# Editing a minibinder against the PTS system nitrogen regulatory IIA component

The binder covers a surface of the bacterial PTS system nitrogen regulatory IIA component where two helical stretches meet several loops. One stretch mixes basic side chains with an isoleucine, the other offers mostly nonpolar groups, and the loops add aspartates and a phenylalanine.

Target sequence: MIEQMLKPEYIINDVEIPSKTKEDAIKKISEICSEKQPLNEKELSKSFLKREKIDSTGFGNHIAIPHAKIKKLKSPMISIIRFKEEINWNSIDEKPVKVAIALVMPYSDEQNMHLKIISKFARNLVNEDFLNKLIKEKDSKKLYKYIIEKLGE

Starting binder, 91 residues: MTEEEKEERKEFLKYIIIILIIIYTAAADIILDYIDDNEDDDDDDDDEDDDGDDDDDDEVKDEVDEIIKQLSRQRRQLYKDVMEEIKQVEQ

Modelled complex:
């Protein structure tokens, strides 16, 4: 499941968001995702923001998991965006975000799939070693392999 | 408390945090589905660009906004309580 949604090239480092706002970060994330597969960038951005308006997707410990459903998506996607500067995300612990784990799902997706993915990440986000790798490992191939090893089980 | 009991309590509290993430994510999905079902614009009939105030959704938006605020406050308070308990166990 996660092995089909995440690829090393979906891990993007040193992303700059000059305003340091989550809205601009989400717009940039949507642009990045549209460069990796055909999708409607404006629809994706709108869907992410609609979810953020319900309540912040900042889970604490500098991690956010923005998630969205869009039409006409060929395959579900996970993208890991590591920001060069921290982003104000109104996170649950009031700390800024260093890493966004973006989930892009088709409208036909059952709610269970993205909840299963978020559950797998949440179980590991309470682990300090996992958090440190997510934030600090600069080699995207090494980080990809680490994530697949931890979440594939 | 022994060191083993402290570790068991911390693991339990971390598990509670995981459950909170899952439950509030599912709640947000339900709210989004409700919002989508109650928007009466059939897709994108935004031919007229300025009716601006749109009408009939104001009461639904106010009720949904209040539910959203309640859920956000509850989530943040529960998170804070659990984190404070973790700190107390570590002492």
């Amino acid at each position: 499941m996660i092995e089909q949604m995440l690829k090393p090239e979906y891990i993007i480092n040193d992303v700059e968001i000059p305003s340091k706002t989550k809205e601009d970060a989400i717009k940039k994330i949507s642009e990045i995702c549209s460069e990796k597969q055909p999708l409607n960038e404006k629809e994706l951005s709108k869907s992410f923001l609609k979810r953020e308006k319900i309540d912040s997707t900042g889970f604490g410990n500098h991690i956010a998991i923005p998630h969205a459903k869009i039409k006409k998506l060929k395959s579900p996607m996970i993208s890991i965006i590591r920001f060069k500067e921290e982003i104000n995300w109104n996170s649950i612990d009031e700390k800024p975000v260093k890493v966004a784990i973006a989930l892009v799902m088709p409208y036909s997706d059952e709610q269970n799939m993205h909840l299963k993915i978020i559950s797998k990440f949440a179980r590991n986000l309470v682990n300090e070693d996992f958090l440190n790798k997510l934030i600090k490992e600069k080699d995207s191939k090494k980080l990809y392999k680490y994530i697949i090893e931890k979440l594939g089980e | 408390m022994t060191e083993e009991e402290k570790e068991e309590r911390k693991e339990f509290l971390k598990y509670i945090i995981i459950i909170l993430i899952i439950i509030y994510t599912a709640a947000a999905d339900i709210i989004l589905d409700y919002i989508d079902d109650n928007e009466d614009d059939d897709d994108d009939d935004d031919d007229e660009d300025d009716d601006g105030d749109d009408d009939d959704d104001d009461e639904v938006k106010d009720e949904v906004d209040e539910i959203i605020k309640q859920l956000s406050r509850q989530r943040r308070q529960l998170y804070k309580d659990v984190m404070e308990e973790i700190k107390q166990v570590e002492q």

Structures and binding effects alike are computed, so they are plausible estimates rather than measurements. Each mutant is made from and compared with the template, the best design up to that point. Every edit is in the binder, whose first and second helices face the target.

## Asp33Thr

Asp33, on the first helix, has no lasting contact with the target. The mutant ranks level with the template and is not kept. Threonine finds no partner either, so the lost charge appears to matter little.

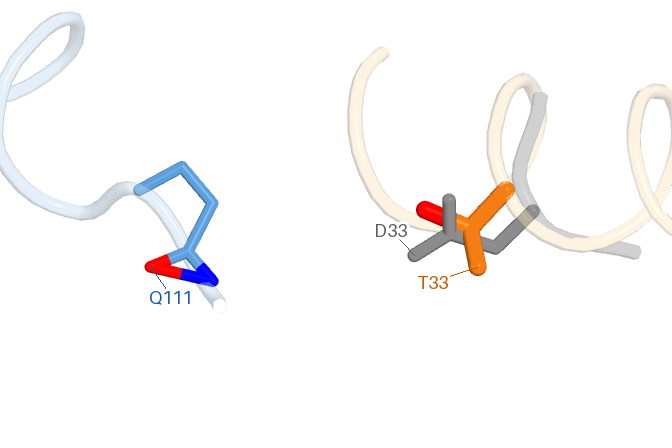
Asp33Thr near target Gln111, with the old side chain gray, the new one orange and target residues blue. Each close-up shows one of several predicted models, with close polar atoms joined by dashes; the description keeps to bonds found in a majority of the models.

## Lys14Met and Tyr79Phe

Lys14 on the first helix rests against target Val126, and Tyr79 on the second against target Ile92 and Asp93. Together the edits are predicted to impair binding, and both are dropped. The new residues keep the same neighbors, so the contacts do not explain the loss.

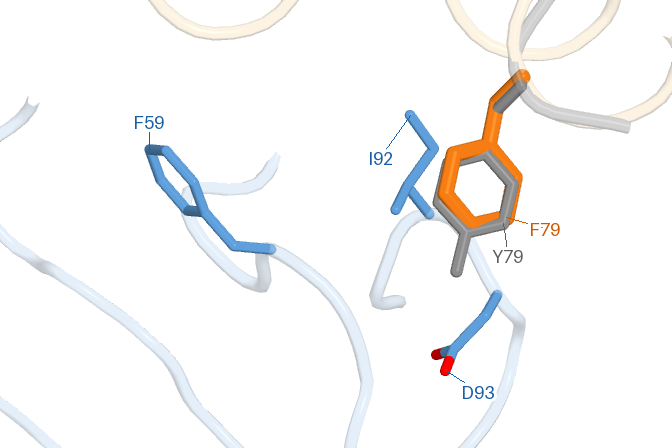
Tyr79Phe with target Phe59, Ile92 and Asp93.

## Tyr15Pro, Asp36Glu and Glu39Ala

Tyr15 does not engage the target, while Asp36 and Glu39 each form a salt bridge with target Lys50. The modelled interface deteriorates, and the template stays. Both bridges are gone: Glu36 only grazes target Tyr107, and Ala39 reaches nothing. That could account for the result, but so could Pro15, since proline disrupts a helix's backbone hydrogen bonding.

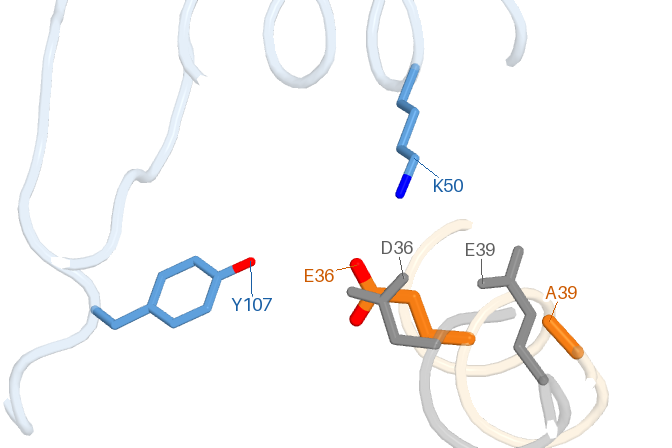
Asp36Glu and Glu39Ala with target Lys50 and Tyr107.

## Asp33Ser

A smaller, neutral side chain replaces the unpaired Asp33. Predicted binding is essentially unchanged, so the aspartate stays. Like threonine, serine makes no persistent contact with the target.

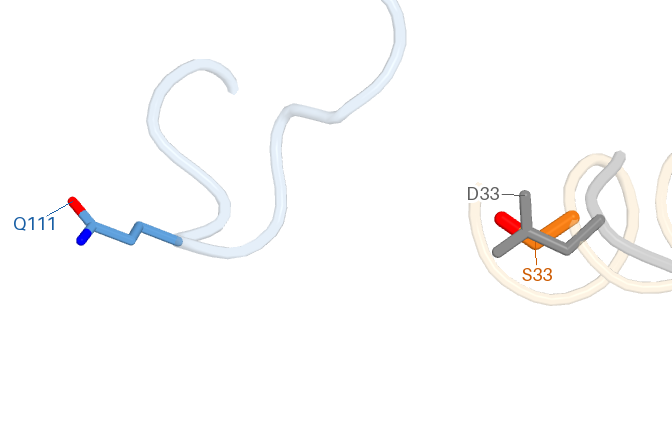
Asp33Ser near target Gln111.

## Ser72Leu

Ser72, on the second helix, hydrogen-bonds to target Asp55. This mutant ranks worse and is discarded. It cannot be placed reliably on the target, so its contacts are unknown. A bulky, nonpolar leucine may be a poor neighbor for the carboxylate.

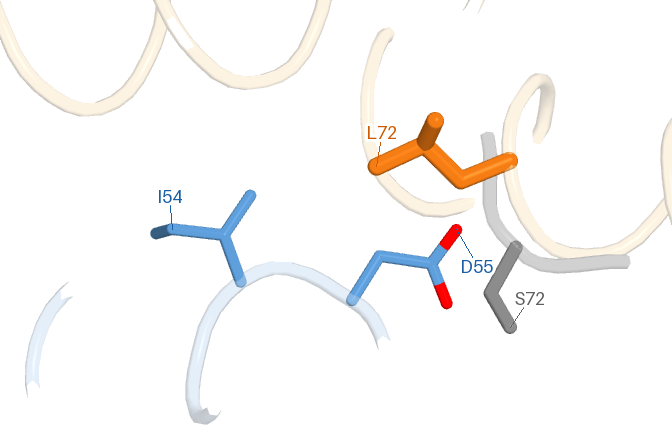
Ser72Leu with target Ile54 and Asp55.

## Lys14Tyr and Ser72Val

These edits replace the lysine beside target Val126 and the serine bonded to target Asp55. The ranking hardly moves, and neither is retained. Tyr14 still meets Val126, Val72 lies against Asp55, and binder Arg75 loses its hydrogen bond to the backbone of target Ser56. The serine's bond thus seems dispensable, although Tyr14 could be masking a cost.

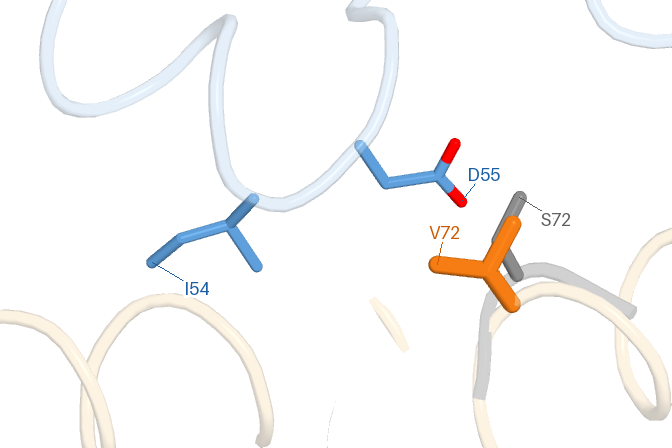
Ser72Val with target Ile54 and Asp55.

## Asp33Glu

This edit lengthens the unpaired Asp33 while preserving its charge. The mutant is predicted to bind about as well as the template, which stays. The extra reach finds no partner, and the position appears tolerant of polar substitutions.

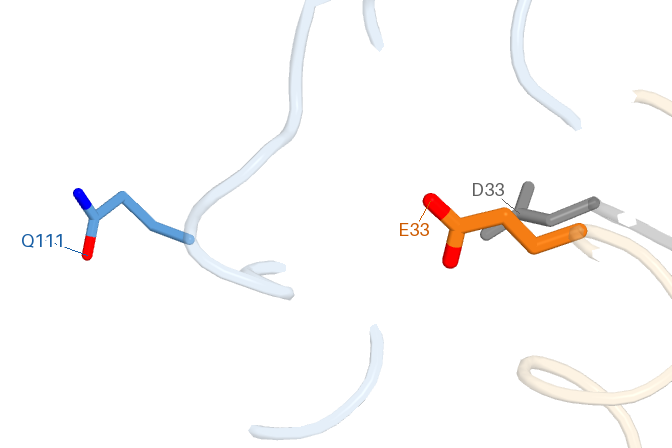
Asp33Glu near target Gln111.

## Ala26Leu, Leu32Met and Glu39Gln

On the first helix, Ala26 touches target Leu115, Leu32 lies across target Lys50, Arg51 and Ile54, and Glu39 pairs with Lys50. The modelled interface is neither better nor worse, and the edits are set aside. Met32 keeps the same neighbors, while Leu26 and Gln39 only brush theirs. The Glu39 bridge may be expendable while binder Asp36 is still present.

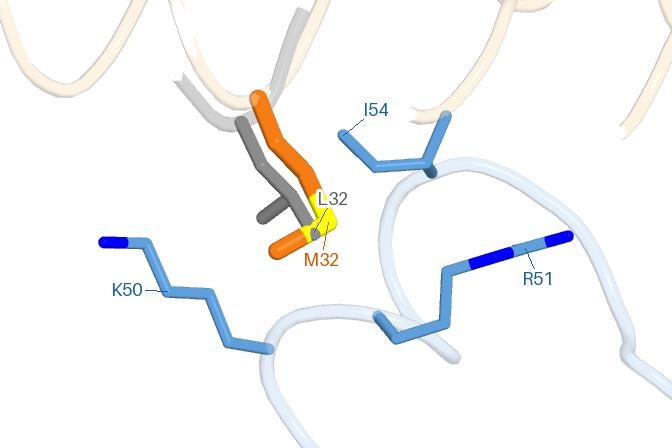
Leu32Met with target Lys50, Arg51 and Ile54.

## Ser72Arg

Arginine replaces the short serine that bonds to target Asp55. The edit is predicted to improve binding, and this mutant becomes the template.

Arg72 lies along Asp55 and hydrogen-bonds to the backbone of target Lys53 and Ile54. Its length and hydrogen-bond donors, which serine, valine and leucine cannot match, probably let it reach carbonyls at the end of that target helix. Elsewhere, binder Asp29 gains a salt bridge with target Arg51, and binder Leu71 meets Asp55. Binder Arg76 gives up its bridge to Asp55, while Leu32 and Arg75 lose close packing with target Ile54 and Asp55, respectively.

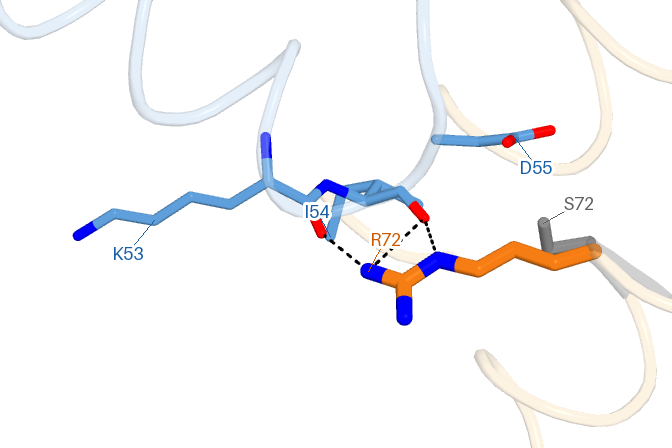
Ser72Arg with target Lys53, Ile54 and Asp55.

## Asp29Lys and Asp36Leu

Asp29 pairs with target Arg51 and hydrogen-bonds to target His67 and His114, while Asp36 pairs with target Lys50. The mutant is predicted to bind far more weakly and is rejected. No dependable bound arrangement emerges. Removing both acids and putting a positive charge near Arg51 probably spoils the match to this basic patch, though the edits cannot be judged separately.

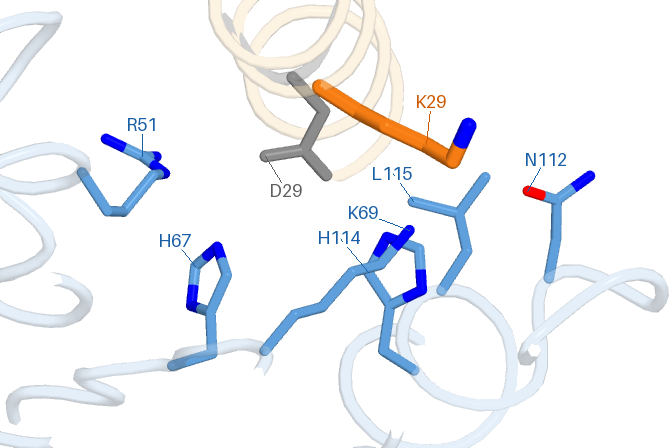
Asp29Lys with target Arg51, His67, Lys69, Asn112, His114 and Leu115.

## Ile22Thr, Arg72Glu and Tyr79Arg

Ile22 touches target Ser119, Arg72 bonds to the backbone of target Lys53 and Ile54, and Tyr79 covers target Ile92 and Asp93. The combination ranks much worse, leaving the template in place. Its position on the target is too uncertain to assign contacts. Glu72 is a plausible cause, since it cannot donate to carbonyls and would bring negative charge near target Asp55, but the other edits may contribute.

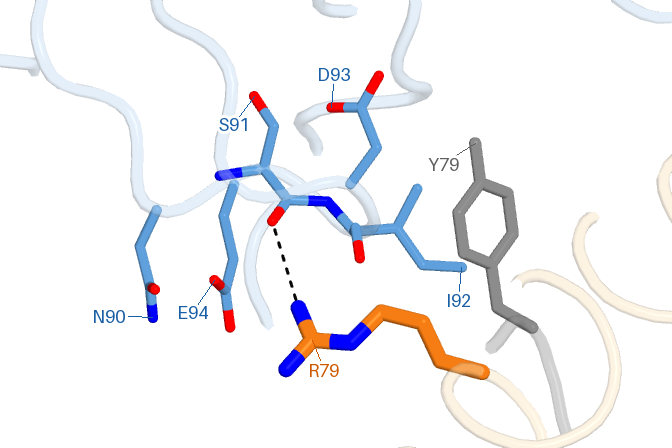
Tyr79Arg with target Asn90, Ser91, Ile92, Asp93 and Glu94.

## Asp42Ile, Asp47Ile and Arg76Gln

Asp42 on the first helix and Asp47 in the following loop have no regular target partners. Arg76 touches target Ile92 and bonds to the backbone of target Asn90 and Ser91. The modelled interface improves, and all three edits enter the template.

Gln76 bonds to the backbone of Ile92 instead, and neither isoleucine engages the target. Binder Ile21 and Leu71 lose contact with target Ala122 and Asp55, respectively. Glutamine may fit the target loop better, or trimming the binder's very acidic stretch may help indirectly. The contacts do not settle which.

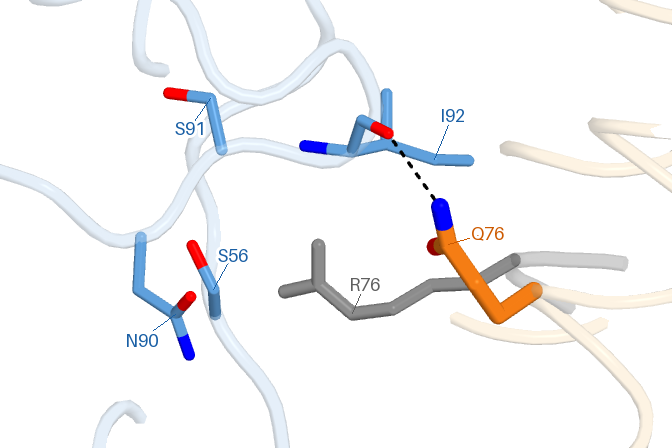
Arg76Gln with target Ser56, Asn90, Ser91 and Ile92.

## Ala28Glu and Asp45Tyr

Ala28 sits against target Ile54, whereas Asp45, in the binder's loop, has no target partner. Predicted binding is sharply impaired, and neither edit is kept.

Glu28 forms a salt bridge with target Arg51 but also comes close to the like charge of target Asp55. Binder Ile31 loses Ile54, although Arg75 gains contacts with Asp55 and the backbone of target Ser56. Repulsion and crowding probably outweigh the new bridge. Tyr45 makes no contact, but an indirect effect remains possible.

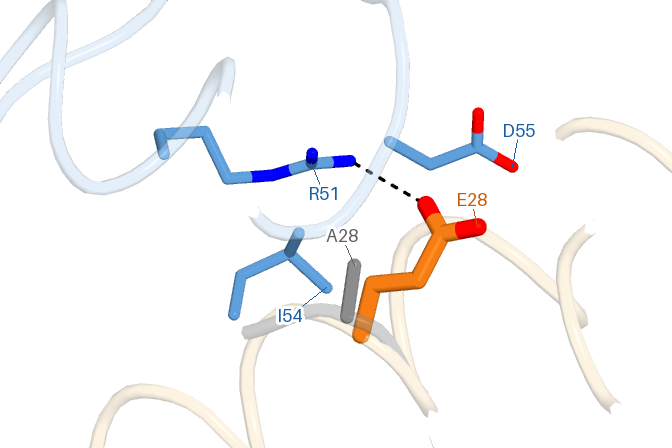
Ala28Glu with target Arg51, Ile54 and Asp55.

## Ile21Phe and Leu32Asn

Ile21 contacts target Phe59, and Leu32 rests on target Lys50 and Arg51. The mutant is predicted to bind more tightly and takes over as the template.

Phe21 keeps Phe59 and also reaches target Ile65 and Ile118, while Asn32 lies against Arg51 and Ile54. Binder Asp36 gains a hydrogen bond to target Tyr107, Arg75 bonds to the backbone of target Ser56, and Gln76 trades its bond to target Ile92 for packing. The larger ring probably fills a hydrophobic hollow better, but its share cannot be separated from that of Asn32.

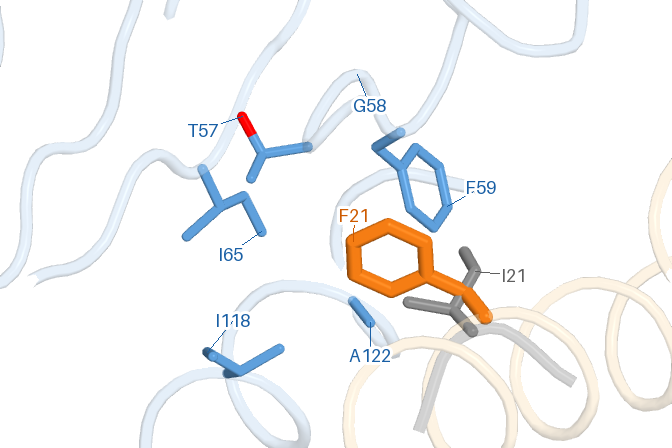
Ile21Phe with target Thr57, Gly58, Phe59, Ile65, Ile118 and Ala122.

## Ile22His, Gln76Phe and Tyr79Val

Ile22 meets target Ser119, Gln76 and Tyr79 both touch target Ile92, and Tyr79 also reaches target Asp93. The modelled interface deteriorates greatly, so the template stands.

His22 only skims target Leu115 and Ser119, Phe76 leaves Ile92 and merely brushes target Glu94, and Val79 keeps Ile92 but not Asp93. The hydrogen bonds to target Tyr107 and Ser56 also disappear. A looser fit along both helices is the likely reason.

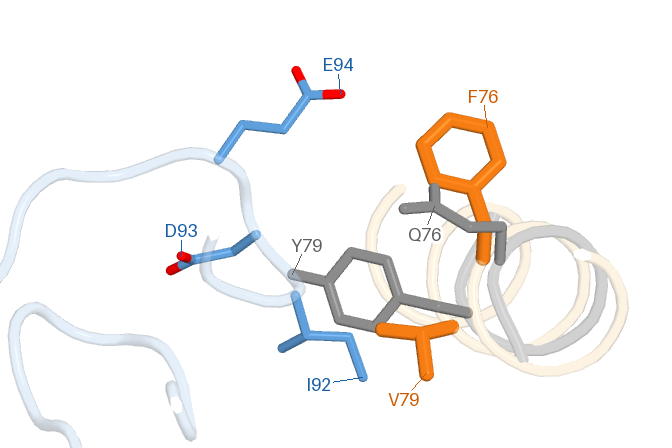
Tyr79Val and Gln76Phe with target Ile92, Asp93 and Glu94.

## The final design

The best design carries Ile21Phe, Leu32Asn, Asp42Ile, Asp47Ile, Ser72Arg and Arg76Gln. It ranks far better than the starting binder, and its interface is predicted with confidence. Its unedited Asp33, unpaired in the earlier template, forms a salt bridge with target Lys69.

Final sequence: MTEEEKEERKEFLKYIIIILFIIYTAAADIINDYIDDNEDDIDDDDIEDDDGDDDDDDEVKDEVDEIIKQLRRQRQQLYKDVMEEIKQVEQ

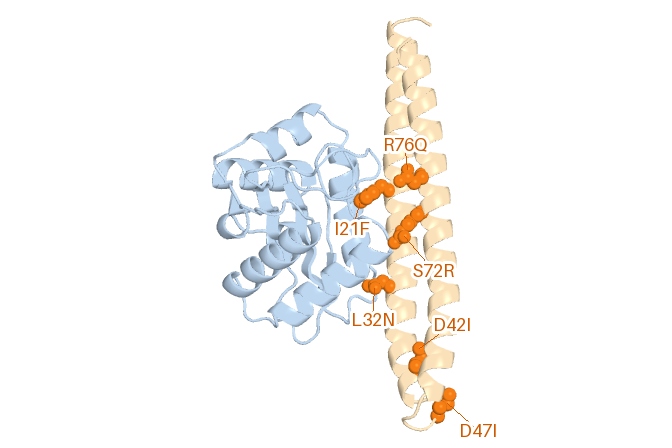
The final complex, with the target pale blue, the binder pale orange and side chains that differ from the start as orange spheres.

## What the target wants from a binder

On the binder's first helix, the predictions favor an aromatic residue at 21 for target Phe59, Ile65 and Ile118, with nonpolar neighbors at 18 and 22 along the target helix from Ser119 to Arg123. They favor aspartates at 29 and 36, facing target Arg51 and Lys50, and a small residue at 28. Positions 33 and 39 appear more forgiving.

On the second helix, they favor arginine at 72, the only gain traced to a single edit, to bond with the backbone of target Lys53 and Ile54. Binder Arg75 pairs with target Asp55, while Gln76 and Tyr79 cover target Ile92.

The predictions argue against leucine at 72. Less certainly, because these edits come in combinations, they also argue against acids at 28 or 72 near target Asp55, removing the acids that face the basic patch, proline within the first helix, and replacing Ile22 or Tyr79.